# Mutating a minibinder against a DUF2505 protein

The surface covered by the binder lay on a DUF2505 domain-containing protein from Alcanivoracaceae. It was largely hydrophobic, built from strands, helices and loops, with charged side chains interspersed. The binder had 82 residues, forming three helices and a C-terminal tail.

Target sequence: MQFNESNRYPFPACAVVQVFGDKDYFITKYTGAGASNIQLLDEQQDDGKTRIAVSRQVDIDVDVPAFARKFVPDTITVVQVDSWDQTTLRGHLDIQFKGMPAVVKCDMTLADENDGCVLNLHFSVSINVPIVGDKLAKVLGADLKKKFQRDSHHAQEVMAEFVQRYL

Starting binder: MTEAERRERRRTLRERRELIRILIEKGGFSAGSVDVLRELESLASRMLASPSDDDAAVGISAEVLRYVIVLRKLFKSMKGPI

The predicted pose of the binder on its target:
Amino acid sequence: MQFNESNRYPFPACAVVQVFGDKDYFITKYTGAGASNIQLLDEQQDDGKTRIAVSRQVDIDVDVPAFARKFVPDTITVVQVDSWDQTTLRGHLDIQFKGMPAVVKCDMTLADENDGCVLNLHFSVSINVPIVGDKLAKVLGADLKKKFQRDSHHAQEVMAEFVQRYL
Amino acid sequence: MTEAERRERRRTLRERRELIRILIEKGGFSAGSVDVLRELESLASRMLASPSDDDAAVGISAEVLRYVIVLRKLFKSMKGPI
């Protein structure tokens, strides 16, 4: 299942892309989103290309009925890898959910727009479940799309903090 | 597969179909997630009506039900994938 989204930042693309290569941005963003056990797995920076891999634990919401709770762990470990080329302003992210047959991918571009920039995002949701995987990916991808604008507000607040390093 | 294994598989399949029906009625899922659960319920009913040893039984395993429940909750509550 695939969908497109966009975000706008009131900062130049060349500053925003440097924040996307800053491990402290991701750690602060995930902490503020309520994740625990945040671990930096990999940090690479070479010739304007960056790669940041972070694992985190996210709590599962408790609105599951009591009879179904025995199927649901208390937390899920999420591994996200963000890669950017600061010269081409192209990026890619990968999200894997430990013990779950789900992968979220996003191809990203960043471009100057007036006095700010626009981040264009192309999401792909893959769920490797027999029989119903494609239908489940459509349902869950639609849910992710609906929540994207709400969830991006926190990321924009953290961006405004860290972009000051690169202005 | 032995006759005892076939009886156990069918008993398990009936139990999982009943669990799916309860999840549809009382699980508090969205309409789209209920459609996924109804597809699994329908598959279970067809398999119980016509015995088969194929991969369709894998689609109704306890693990698949867990994936539907957990992934829905996770995607609903997950923040900041960017």

All structures were predicted, and every effect came from a computed assessment of the interface, not from measurement. Residues belong to the binder unless labelled as the target's.

## Arg16Leu + Val64Asn

Arg16, in helix 1, had no steady target contact, while Val64, in helix 3, rested on target Val129. The variant was expected to bind far more tightly than the start and became the working design. Leu16 packed against target Phe71, Asn64 reached target Val129 and Pro130, and Glu15 gained a salt bridge to target Lys70. Leucine plausibly suited the aromatic ring, although neither mutation was tested alone.

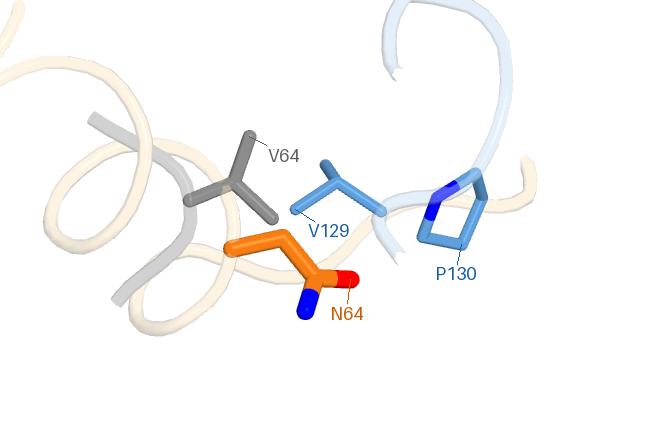
Val64Asn beside target Val129 and Pro130, with the old side chain gray, the new one orange and target residues blue. Each close-up shows one of several predicted models, with close polar atoms joined by dashes; some don't hold up in repeat predictions, and the text doesn't count them.

## Leu16Arg + Tyr67Phe

Leu16 covered target Phe71, and Tyr67, in helix 3, met target Met100 and Pro101. The modelled complex was much weaker than the working design's. Phe67 kept those partners and added target Val129, but Arg16 made no stable contact and Glu15's salt bridge disappeared. Loosening of helix 1 seemed the likelier cause.

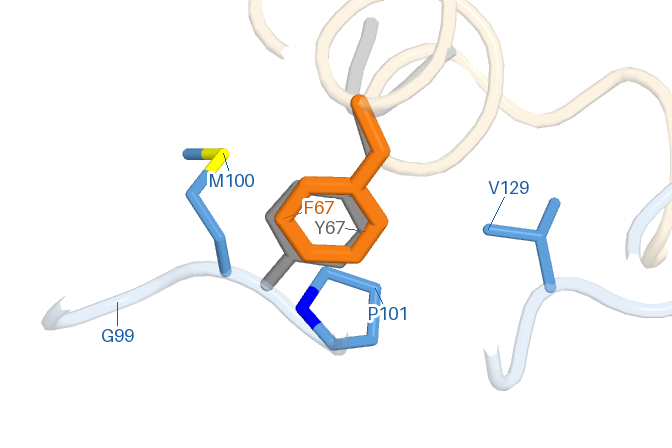
Tyr67Phe with target Gly99, Met100, Pro101 and Val129.

## Leu43Met + Val70Ala

Leu43, in helix 2, touched target Ile131, and Val70, in helix 3, touched target Pro73 and Met100. With these mutations, the target was predicted to be held far more weakly. Met43 added target Val132, but Ala70 lost target Pro73 and Leu71 lost target Ile127. Alanine may have left helix 3 underpacked.

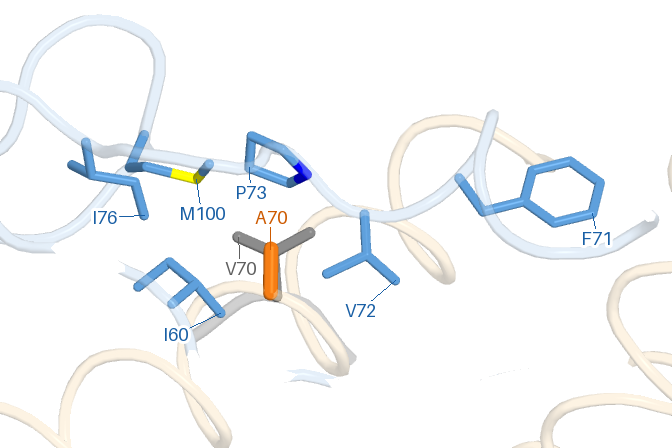
Val70Ala near target Pro73, Ile76 and Met100.

## Glu18Phe + Phe75Trp

Glu18, in helix 1, lay against target Phe67, and Phe75, in helix 3, against target Phe97 and Leu140. The predicted outcome was a loss of affinity. Phe18 kept its partner, and Trp75 added contacts, including a hydrogen bond to the backbone of target Leu140. However, Leu19 lost target Val64 and Ile22 lost target Pro65 and Phe67, suggesting that disturbed helix 1 packing outweighed the additions.

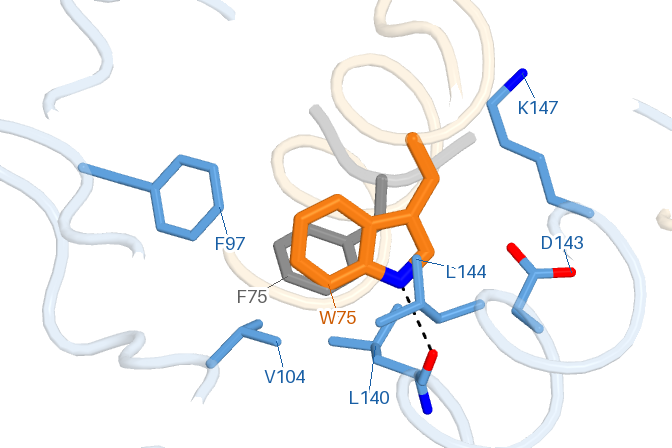
Phe75Trp among target Phe97, Leu140, Asp143, Leu144 and Lys147.

## Leu40Phe + Ser77Tyr

Leu40, in helix 2, grazed target Val132, while Ser77, ending helix 3, hydrogen-bonded to the backbone of target Asp61. Much weaker binding was expected of this variant. Phe40 settled against target Val132, but Tyr77 lost the hydrogen bond and only brushed target Lys147. Tyrosine was probably too long to put its hydroxyl where serine's had been.

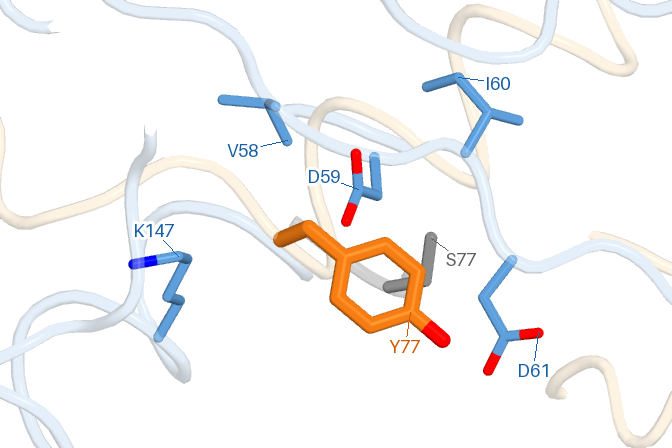
Ser77Tyr with target Asp59, Asp61 and Lys147.

## Leu16Arg + Ile82Pro

Leu16 sat on target Phe71, and the terminal Ile82 on target Leu93, Ile95 and Leu144. The resulting complex was computed to be less tight than the working design's. Arg16 again disengaged, while Pro82 moved to target Phe20, Met108, Leu119 and Leu121, its backbone bonding to target Tyr9. This second setback with arginine supported a role for Leu16 without isolating it.

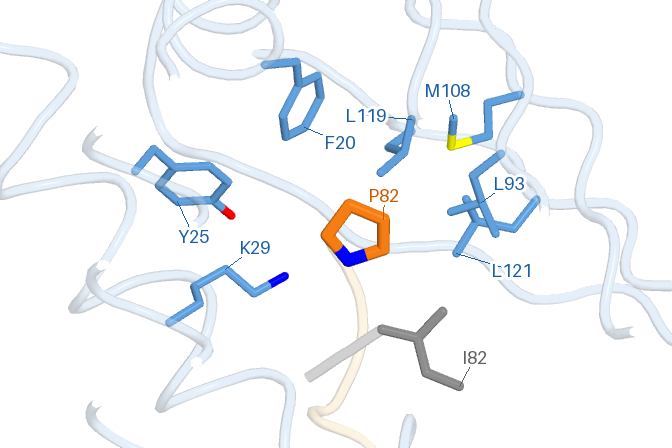
Ile82Pro near target Phe20, Met108, Leu119 and Leu121, with the old binder laid onto the new pose.

## Leu19Ile + Ser77Ala

Leu19, in helix 1, contacted target Val64 and Ala68, and Ser77 bonded to the backbone of target Asp61. Adopting the pair was predicted to loosen the hold on the target greatly. Ile19 traded target Val64 for Phe71, and Ala77 merely skimmed target Val58 and Asp59. The missing hydroxyl was a plausible cause, as was isoleucine's different branching.

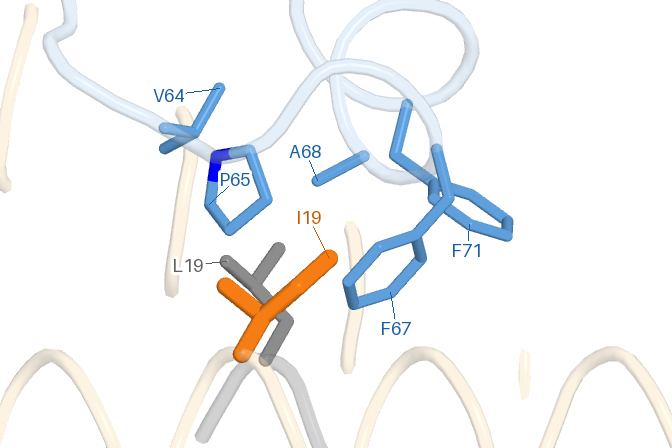
Leu19Ile with target Val64, Ala68 and Phe71.

## Glu18Ser + Leu19Phe

Glu18 touched target Phe67, next to Leu19 on target Val64 and Ala68. The prediction was a large loss of affinity. Ser18 kept its contact and Phe19 spread onto target Phe67, Phe71 and Val72, but Arg66 lost its hydrogen bond to the backbone of target Phe71. The larger ring may have disrupted neighboring interactions despite touching more residues.

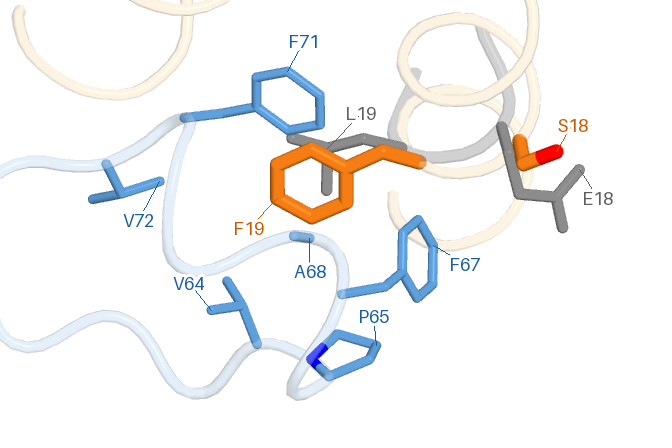
Leu19Phe and Glu18Ser near target Val64, Phe67, Ala68 and Phe71.

## Arg66Ala + Val68Ala

In helix 3, Arg66 lay along target Phe71 and bonded to its backbone, while Val68 met target Leu136. This variant was expected to bind far more weakly than the working design. Both alanines made only glancing contact, and Val36 lost target Leu136. Methyl groups were presumably too short to replace the packing, and they could not supply the hydrogen bond.

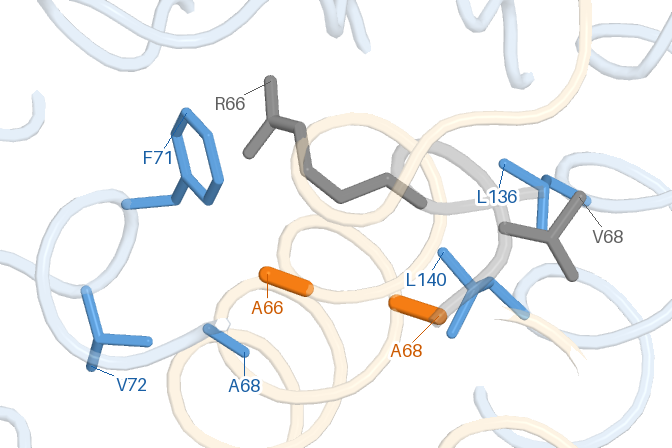
Arg66Ala and Val68Ala near target Phe71, Leu136 and Leu140, with the old binder laid onto the new pose.

## Val70Met + Arg72Lys

Val70 touched target Pro73 and Met100, and Arg72, also in helix 3, formed a salt bridge with target Asp143. The modelled complex was far less tight. Met70 kept both partners, while Lys72 exchanged the bridge for contact with target Leu136 and Leu140. These contacts did not clearly explain so large a drop.

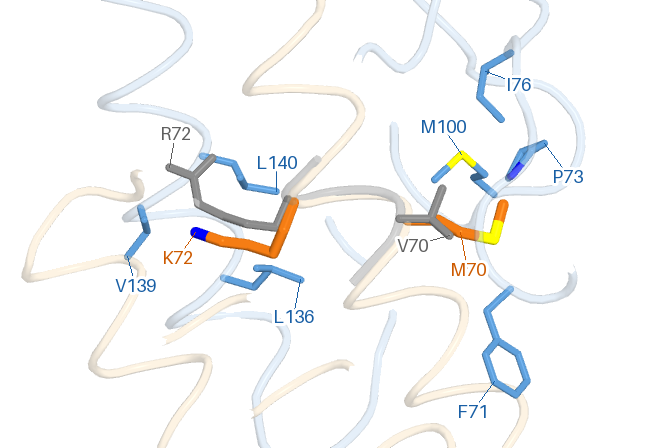
Val70Met and Arg72Lys with target Pro73, Met100, Leu136 and Leu140.

## Arg72Ile + Gly80Asp

Arg72 paired with target Asp143, while Gly80, in the tail, scarcely reached target Ala33, Lys147 and Asp151. With both mutations, the target was predicted to be held more tightly, and this variant became the working design. Ile72 gave up the salt bridge and packed against target Leu136. Asp80 met target Ala33 and paired with target Arg56, while Lys26 gained a bridge to target Asp63. The hydrophobic match, the new charge pairs or both could have helped.

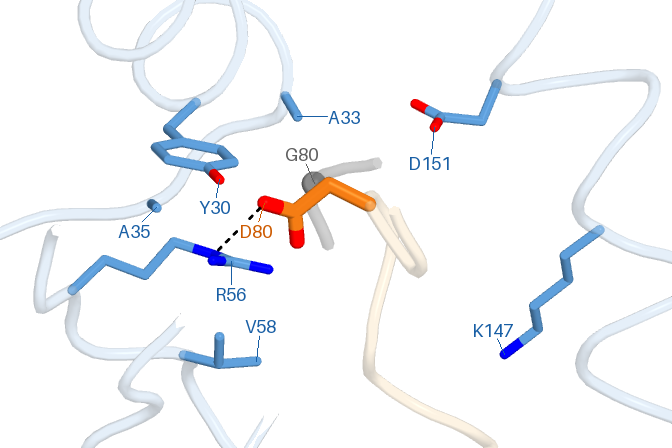
Gly80Asp with target Ala33, Arg56, Lys147 and Asp151.

## Leu19Met + Leu71Lys

Leu19 touched target Val64 and Ala68, while Leu71, in helix 3, nestled among target Met100, Ala102, Ile127 and Leu136. The computed outcome was a large loss of affinity. The binder could not be placed reliably, so no new contacts could be read. Burying lysine's charge in a hydrophobic pocket was the likeliest problem, though Met19 may have contributed.

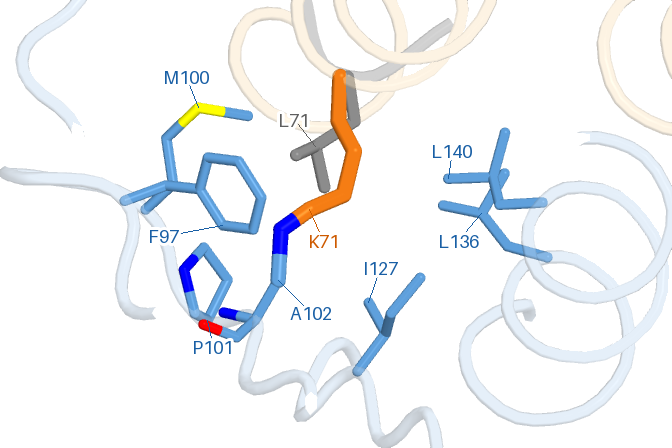
Leu71Lys with target Met100, Ala102, Ile127 and Leu136.

## Asp80Phe + Ile82His

Asp80 paired with target Arg56, and Ile82 packed against target Leu93, Ile95 and Phe123. The variant was expected to bind about as tightly as the working design, which was retained. Phe80 reached target Ile95, Phe97 and Leu144, and His82 met target Phe123 and Phe148. New hydrophobic packing may have offset the loss of both the salt bridge and Ser77's hydrogen bond.

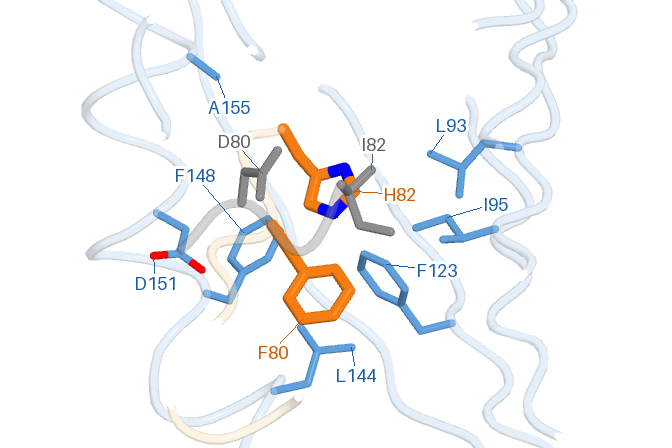
Ile82His and Asp80Phe near target Ile95, Phe123, Leu144 and Phe148, with the old binder laid onto the new pose.

## Lys76His + Ile82Val

Lys76, in helix 3, bonded through its backbone to target Lys147, and Ile82 touched target Leu93, Ile95 and Phe123. The complex was predicted to be about equally tight, and the mutations were not kept. His76 preserved the bond, which presumably needed no particular side chain. Val82 retained only target Phe123, perhaps compensated by Met78 reaching target Phe97.

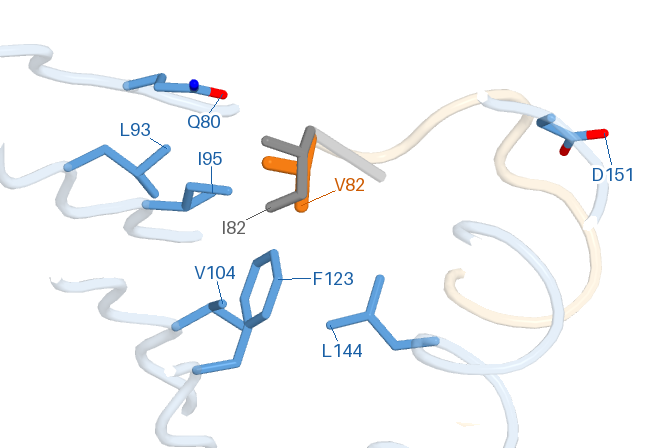
Ile82Val with target Leu93, Ile95 and Phe123.

## Phe75Trp + Pro81Tyr

Phe75 lay on target Phe97 and Leu140, and Pro81, in the tail, on target Lys147 and Asp151. Adopting these mutations was predicted to leave the hold on the target about the same, so the working design stood. Trp75 again bonded to the backbone of target Leu140, and Tyr81 hydrogen-bonded to target Asp143 and Lys147. The added bonds may only have repaid the cost of removing water from these polar groups.

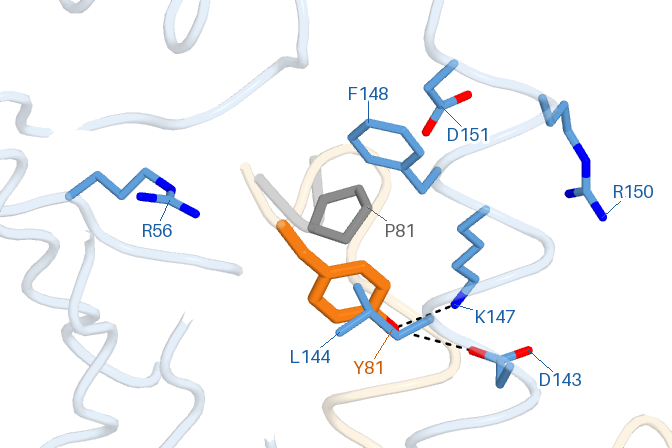
Pro81Tyr with target Asp143, Leu144, Lys147 and Asp151.

## The resulting design

The best design carried Arg16Leu + Val64Asn + Arg72Ile + Gly80Asp. It was predicted to bind far more tightly than the start, with a confidently modelled interface.

Final binder: MTEAERRERRRTLRELRELIRILIEKGGFSAGSVDVLRELESLASRMLASPSDDDAAVGISAENLRYVIVLIKLFKSMKDPI

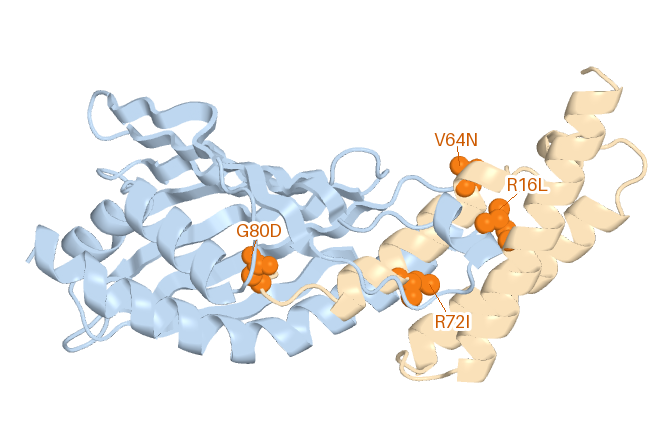
The final complex, with the target pale blue, the binder pale orange and the side chains that differ from the start as orange spheres.

## What this target wanted

Because mutations came in pairs, preferences at single positions remained inferences. The predictions favored a hydrophobic face on helix 3, with Val68, Val70, Leu71, Ile72, Leu74 and an aromatic residue at 75 covering the region around target Phe97, Met100, Leu136 and Leu140. On helix 1, they favored leucine at 16 against target Phe71 and at 19 against target Val64 and Ala68.

Around this core, the favored polar residues were Asn64 beside target Pro130, Arg66 and Ser77 bonding to the target backbone, and Asp80 facing target Arg56. Position 76 and tail positions 80 to 82 tolerated several replacements.

The predictions disfavored variants with a charge at 16 or 71, alanine at 66, 68 or 70, methionine at 70, or the replacements tried at 18, 19 and 77. Larger side chains and extra contacts were not enough to raise predicted affinity.